Designing a small binder for a bacterial DUF86 protein

The surface we are looking at lies toward the C-terminal end of a bacterial DUF86 domain-containing protein. Here a helix mixes acidic and nonpolar side chains, flanked by a short loop and the start of the tail. A three-helix minibinder of 72 residues covers this patch. All structures and outcomes are model predictions, so experiments might tell a different story.

The target sequence is: MQHDDNVYIGHMLETARKAVDRVAGKSRALYDAEEDLRIVLAHWVQIIGEAASKVSEVTRLRYPAIPWRRIVGMRHRIVHDYMNIDADILWQVVTESLPELIVLLDVPSADKDTP

The starting binder is: ETREERWVREQAERALSLMPRDVARRFGERILREARRDAAAGAYSPETERYLLLIAAAFLFAAGVDVSEILQ

Predicted starting complex, target first:
């Protein structure tokens, strides 16, 4: 019933854009100083990973440049035991990996909207 | 300008709106290296291989790298 991969792709893209926008223009020093920002960003990374986990293998083949296993599992590298957030890995994810993901999800070619 | 050249330029513009040039270069180099290695190992149809090369070209073009060999 709910196997609409476009919904999951949409959640990934929308949430990735929120995270990138929220960190846009912030220095690493400001990011280090703002614990609530890191908590929100970590939450959005978890949402992205969860949505990615629900995307079918067939649809994943349409996006072969996306490192699907890494995206699905990235929260485990960020959130350690007892809700401990790895600020270095989270920073790299939101400033580098999520921008890459947005580009890769927003590709207009291939089998998105047309045959 | 070919359709592929236009596509690459459009995706490069998107990449630059989201990441610095040095980040784009690292992603483009990684994607190109992995795509060539995996294609040589037989992992991809020709269409998938071409798609991966175009993605790499977009990131590299965003970084100011010459991509003409990829696009020929």
């Amino acid at each position: 019933m709910q196997h609409d991969d476009n919904v999951y792709i949409g959640h990934m893209l929308e949430t990735a854009r929120k995270a990138v926008d929220r960190v846009a223009g912030k220095s690493r020093a400001l990011y280090d100083a703002e614990e609530d920002l890191r908590i929100v960003l970590a939450h959005w990374v978890q949402i992205i990973g969860e949505a990615a986990s629900k995307v079918s293998e067939v649809t994943r083949l349409r996006y072969p440049a996306i490192p699907w296993r890494r995206i699905v599992g990235m929260r485990h590298r960020i959130v350690h035991d007892y809700m401990n957030i790895d600020a270095d890995i989270l920073w790299q994810v939101v400033t580098e990996s999520l921008p890459e993901l947005i580009v890769l999800l927003d590709v207009p070619s291939a089998d998105k909207d047309t045959p | 300008e070919t359709r592929e050249e236009r596509w690459v330029r459009e995706q490069a513009e998107r990449a630059l709106s989201l990441m610095p040039r040095d980040v784009a270069r690292r992603f483009g180099e990684r994607i190109l290296r992995e795509a060539r290695r995996d294609a040589a190992a037989g992992a991809y149809s020709p269409e998938t291989e071409r798609y991966l090369l175009l993605i790499a070209a977009a990131f590299l073009f965003a970084a100011g790298v010459d991509v003409s060999e990829i696009l020929q």

A script picks the edits, applying each set to the running best. Edited residues always belong to the binder.

We begin in the third helix, with leucine in place of Ile55, which rests against the target's Leu104. The design ranks better and becomes the running best. Leucine keeps that contact, but the binder shifts, bringing its Met19 against the target's Glu100 and its Phe27 against Leu104. Moving the side chain's branch point may let the helices settle more comfortably.

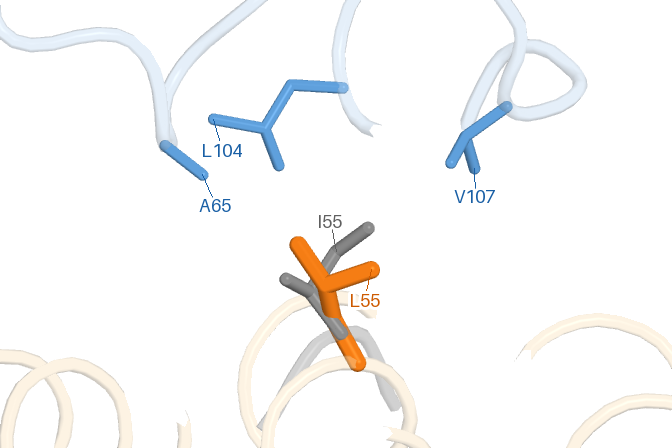
Leucine (orange) in place of Ile55 (gray), with the target's Ala65, Leu104 and Val107 in blue. Throughout, dashed lines are the polar contacts of just the one model drawn; the text follows the consensus of the predictions, so the two can differ.

Next come isoleucine in place of Leu18, which touches the target's Ile102 from the first helix, and valine in place of Leu54, which touches its Pro115. The pair is predicted to weaken binding. Ile18 reaches both Pro99 and Ile102, while Val54 loses steady contact. That loss may matter, as may the lower helix preference of both new residues.

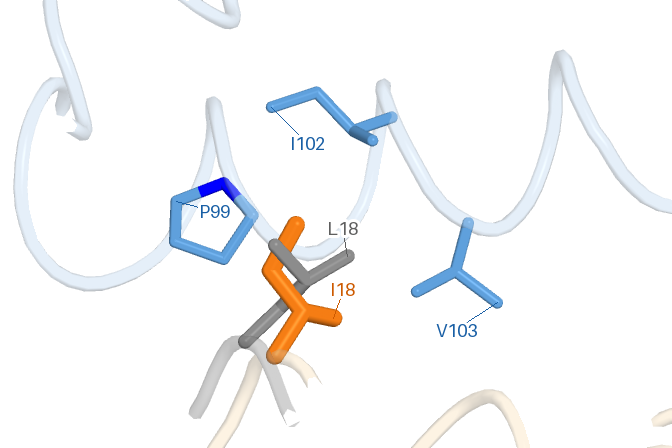
Isoleucine in place of Leu18, beside the target's Pro99, Ile102 and Val103.

Now we try glutamine in place of Trp7, which lies against the target's Val107 and Pro115, and tryptophan in place of Arg26, which forms a salt bridge with its Glu96. This ranks far worse. The model cannot place the binder reliably, perhaps because a broad nonpolar contact and a charge pair vanish together.

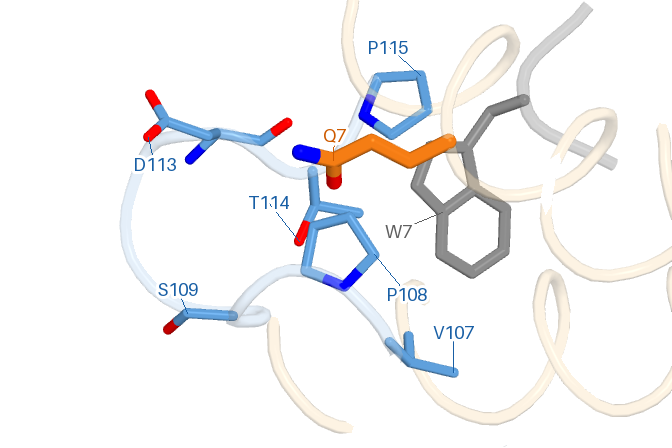
Glutamine in place of Trp7, overlaid on the earlier pose near the target's Val107 and Pro115.

Consider glutamate in place of Tyr51, whose ring meets the target's Pro64, Val107 and Ala110. The edit is predicted to diminish binding sharply, and no dependable pose emerges. Trading a ring for a charge plausibly removes packing that this version of the binder relies on.

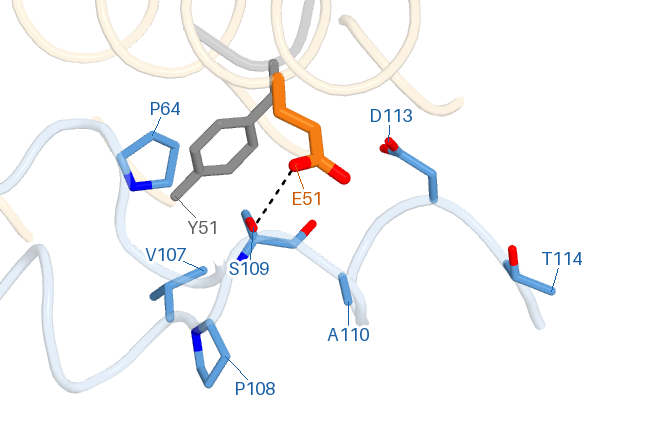
Glutamate in place of Tyr51, near the target's Pro64, Val107 and Ala110.

The same glutamate in place of Tyr51 now comes with histidine in place of Ile31, a second-helix residue with no lasting target contact. By the score this design is superior, and both edits carry forward. Glu51 makes no steady contact, but His31 touches the target's Ala65 and Leu104 and hydrogen-bonds to Glu100. The binder's Arg14 gains a salt bridge to Asp106, though some packing elsewhere goes. Only histidine separates this design from the previous one, so its new anchor seems to compensate for the missing tyrosine.

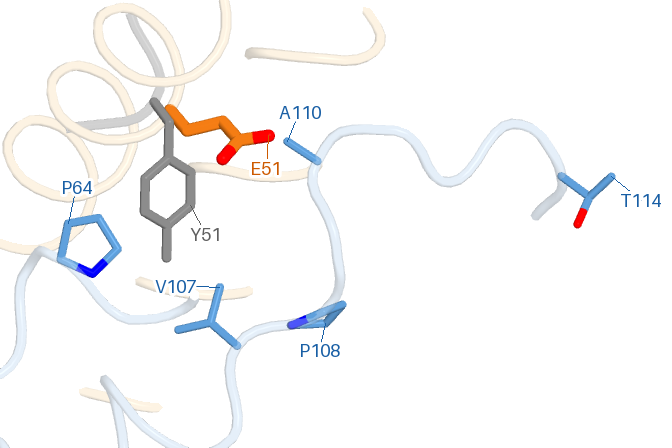
Glutamate in place of Tyr51, with the target's Pro64, Val107 and Ala110.

Take tyrosine in place of Met19, a loop residue against the target's Pro99, and isoleucine in place of Glu51, which has no regular partner. Together they are predicted to be very harmful. The binder's position becomes uncertain; a rigid ring may fit poorly where flexible methionine sat.

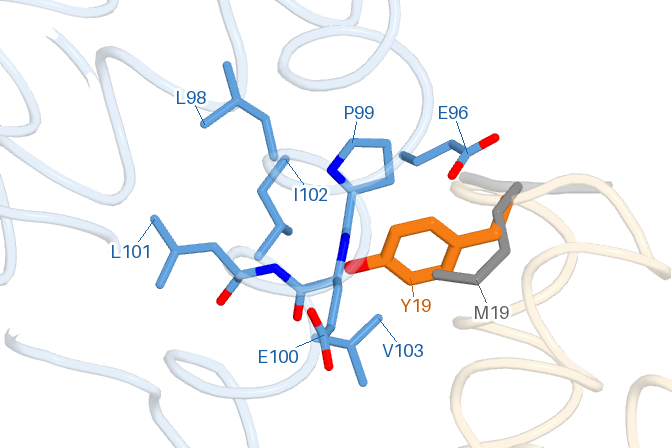
Tyrosine in place of Met19, overlaid on the earlier pose near the target's Pro99 and Glu100.

We then put leucine in place of Phe27, which lies across the target's Glu96 and Glu100, and histidine in place of Phe59, which meets its Val103 and Leu104. The result ranks much worse, with no trustworthy pose. Both edits shrink the nonpolar surface facing the target helix, a likely cost.

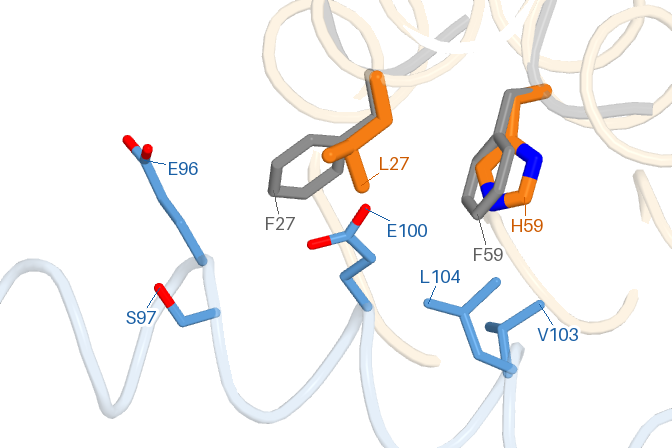
Leucine in place of Phe27 and histidine in place of Phe59, overlaid on the earlier pose by the target's Glu96, Glu100, Val103 and Leu104.

Another design has isoleucine in place of Arg3, which touches the target's Asp113 and hydrogen-bonds to its backbone, and tyrosine in place of Phe59, over Val103 and Leu104. Binding is predicted to weaken greatly, and the docking is unresolved. Tyrosine's hydroxyl may be awkward to bury, though the other edit could contribute.

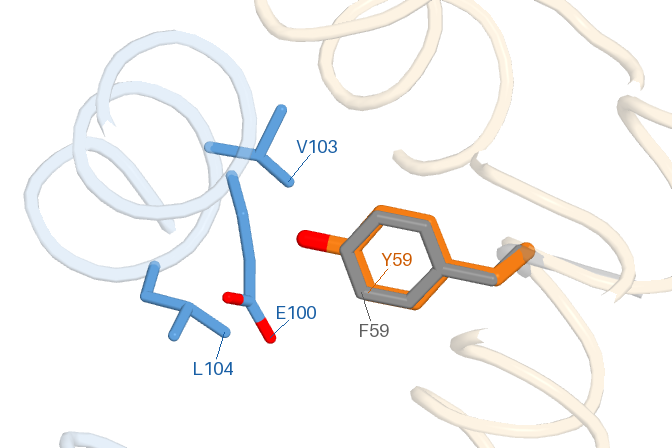
Tyrosine in place of Phe59, overlaid on the earlier pose by the target's Glu100, Val103 and Leu104.

What about isoleucine in place of Phe27, over the target's Glu96 and Glu100, with proline in place of Thr48, which only grazes its Pro64? This is far inferior by the score and yields no reliable complex. Isoleucine lacks the ring's flat face, and proline may disturb the third helix.

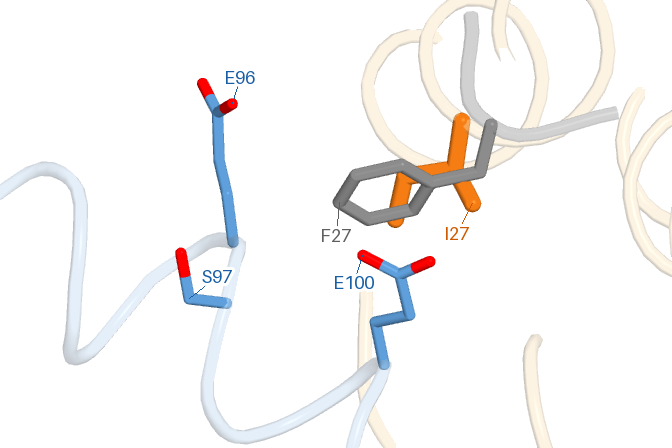
Isoleucine in place of Phe27, with the target's Glu96, Ser97 and Glu100.

Here we have phenylalanine in place of Met19, beside the target's Pro99, and histidine in place of Arg30, the salt-bridge partner of its Glu100. The design ranks far worse, and its placement is in doubt. Histidine, shorter and mostly neutral, is probably a poor substitute for arginine, and the ring may crowd the loop.

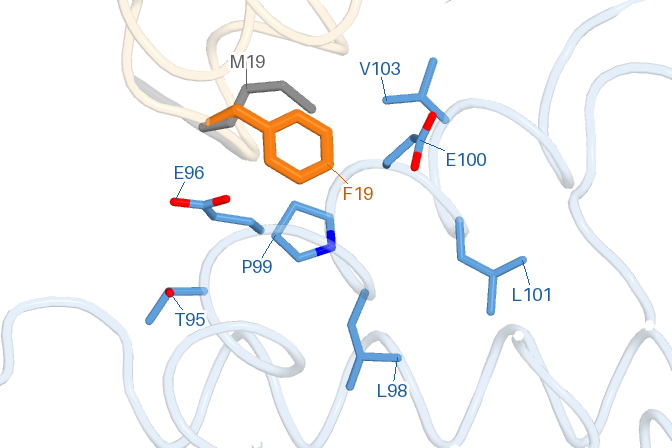
Phenylalanine in place of Met19, overlaid on the earlier pose near the target's Pro99 and Glu100.

Staying with that salt bridge, we try phenylalanine in place of Arg30, plus arginine in place of Leu52, which sits on the target's Pro64 and Ala65. The pair is predicted to be harmful. Phe30 finds no steady partner, and Arg52 keeps only Pro64. The lost charge pair and reduced loop coverage could each explain it.

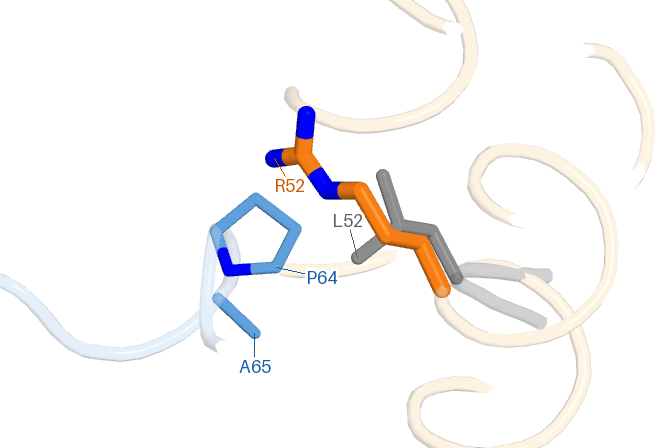
Arginine in place of Leu52, beside the target's Pro64 and Ala65.

Next is proline in place of Arg14, which holds the target's Asp106 through a salt bridge and a backbone hydrogen bond, with phenylalanine in place of Met19, against Pro99. Predicted binding diminishes steeply, leaving no credible pose. Proline can make neither bond and may kink the first helix, so we learn little about the ring.

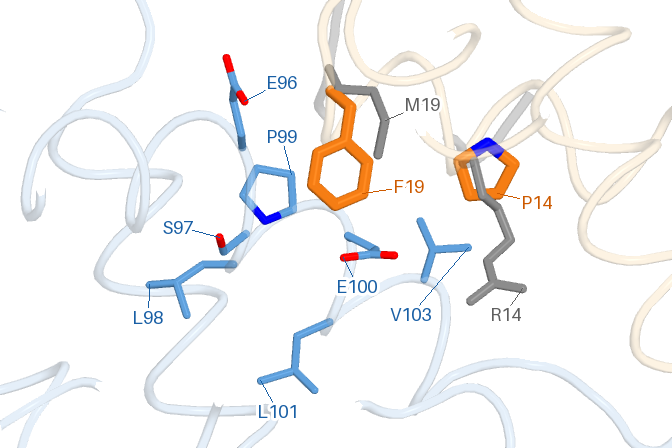
Proline in place of Arg14 and phenylalanine in place of Met19, overlaid on the earlier pose by the target's Pro99, Glu100 and Val103.

In the first helix, we put leucine in place of Arg3, which bonds to the backbone of the target's Asp113, and isoleucine in place of Ala15, which just brushes its Val103. This ranks better and takes over as the running best. Leu3 makes no lasting contact, while Ile15 settles against Val103. The binder's Leu18 leaves Pro99 and its Phe59 leaves Leu104, but filling the space beside Val103 may outweigh that.

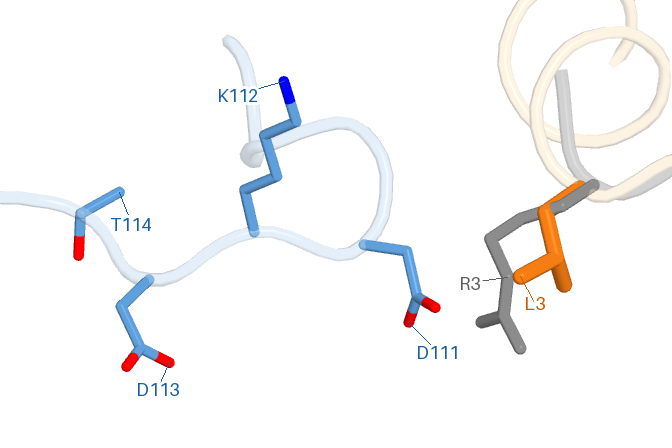
Leucine in place of Arg3, near the target's Asp111, Lys112, Asp113 and Thr114.

Now take aspartate in place of Glu47, which has no steady target contact, and methionine in place of Phe59, against the target's Val103. The score marks this as greatly inferior, and the model finds no convincing arrangement. Methionine may not reproduce the ring's fit, and aspartate is less suited to a helix.

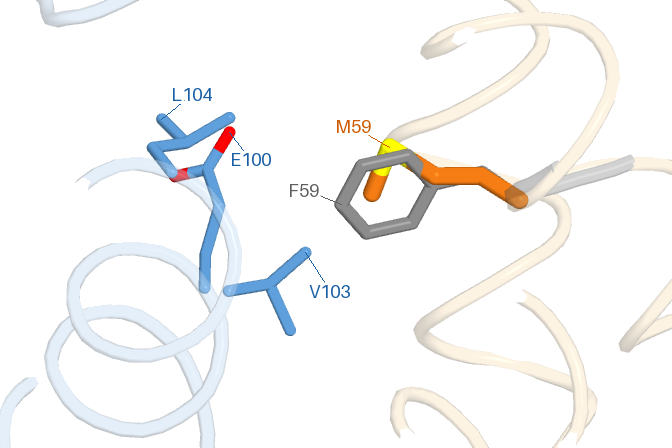
Methionine in place of Phe59, overlaid on the earlier pose by the target's Glu100, Val103 and Leu104.

We pair phenylalanine in place of Val23, which touches the target's Glu96 from the second helix, with tyrosine in place of Phe59, on Val103. These are predicted to weaken binding severely. With the pose uncertain, extra bulk at either site is only a suspect.

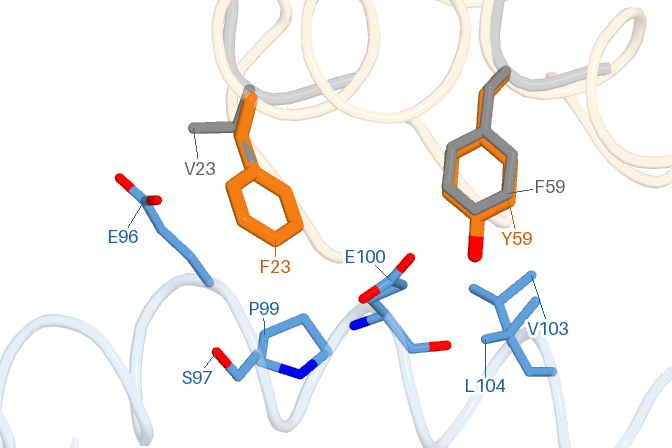
Phenylalanine in place of Val23 and tyrosine in place of Phe59, overlaid on the earlier pose by the target's Glu96, Glu100 and Val103.

Then come glutamine in place of Glu51, still without a steady partner, and methionine in place of Leu55, against the target's Leu104. The edits are predicted to be harmless but no real help, so the running best stands. Gln51 touches Ala110, and Met55 reaches Val107 as well as Leu104. Why the added contacts bring no gain is unclear.

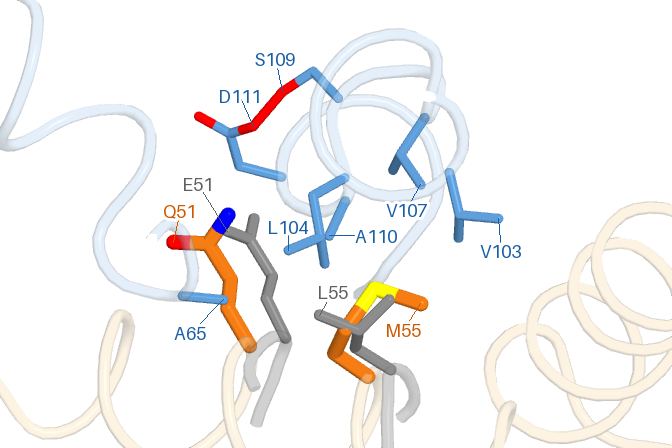
Glutamine in place of Glu51 and methionine in place of Leu55, with the target's Leu104, Val107 and Ala110.

A single edit follows, alanine in place of Ile15, which presses against the target's Val103. It ranks worse, so isoleucine stays. Alanine hardly reaches Val103, although the binder's Leu18 regains Pro99 and its Phe59 regains Leu104. This isolates Ile15 as beneficial, probably because it fills a nonpolar gap.

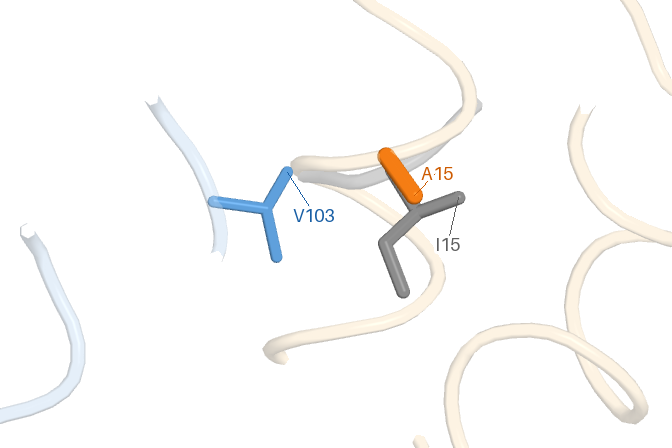
Alanine in place of Ile15, beside the target's Val103.

Now we put arginine in place of Leu3, which has no regular contact, and tryptophan in place of Leu55, on the target's Leu104. The combination is predicted to boost binding and becomes the running best. Arg3 only skims Asp113, whereas Trp55 spans Ala65, Val103, Leu104 and Val107. The binder's Arg14 moves onto Val103, giving up its salt bridge to Asp106. A broad ring linking the target's loop and helix is a plausible explanation, though tryptophan is not tested alone.

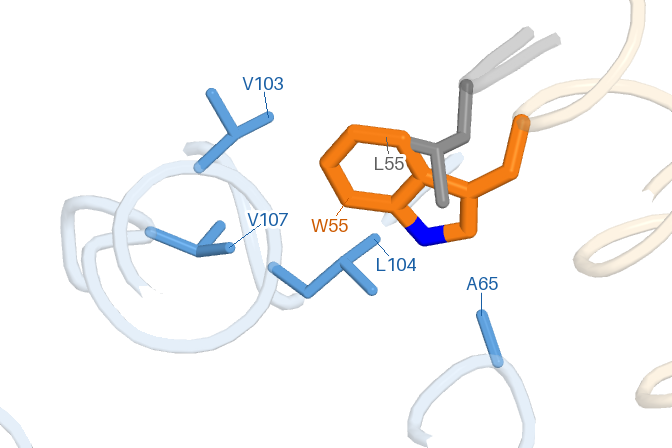
Tryptophan in place of Leu55, among the target's Ala65, Val103, Leu104 and Val107.

We also try glutamine in place of Arg30, paired with the target's Glu100, and tyrosine in place of Phe59, now against Glu100 and Leu104. The design ranks far worse and has no secure pose. Losing a positive charge and adding a hydroxyl near the same glutamate could both contribute.

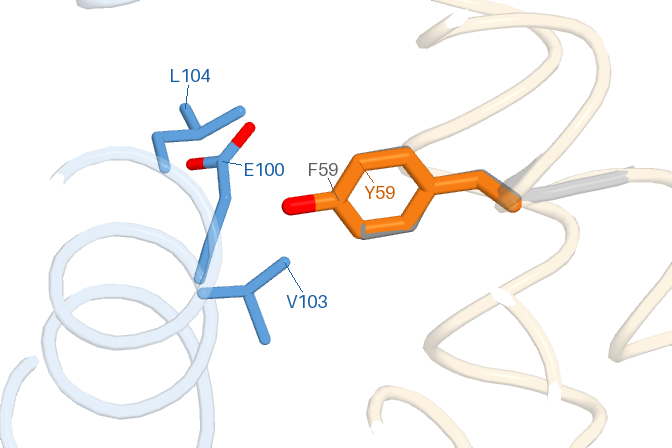
Tyrosine in place of Phe59, overlaid on the earlier pose by the target's Glu100, Val103 and Leu104.

The overall best is therefore the design that introduces Trp55. It ranks far better than the start, has a confidently predicted interface, and differs by Ile15, His31, Glu51 and Trp55.

Its sequence is: ETREERWVREQAERILSLMPRDVARRFGERHLREARRDAAAGAYSPETERELLLWAAAFLFAAGVDVSEILQ

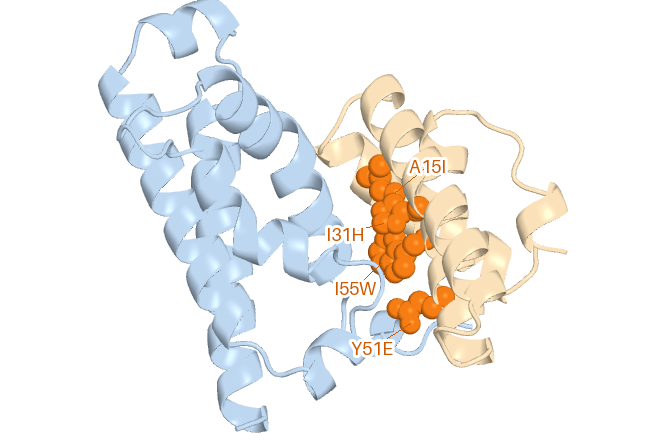
The final complex, with the target pale blue, the binder pale orange and side chains that differ from the start as orange spheres.

So what does this target want? The predictions favor a nonpolar center, with the binder's Ile15 on the target's Val103, Phe59 on Leu104, and a large ring at position 55 reaching from Ala65 to Val107. Around it, the binder's Leu52 covers the Pro64 loop, Leu18 meets Ile102, flexible Met19 meets Pro99, and Trp7 lies on the tail.

Along the target's acidic edge, the favored design offers positive charge and hydrogen bonds: Arg26 to Glu96, and Arg30 and His31 to Glu100, with Phe27 lying across both glutamates. The binder's Arg14 holds the target backbone at Val103 and Asp106. Its Glu10 sits near the target's Asp111, a possible repulsion left untested.

The predictions discourage shrinking position 15, or putting glutamate at 51 without His31. They also argue against prolines within the helices, rings at 19, and replacing Phe27, Arg30 or Phe59, although each of those warnings rests on paired edits.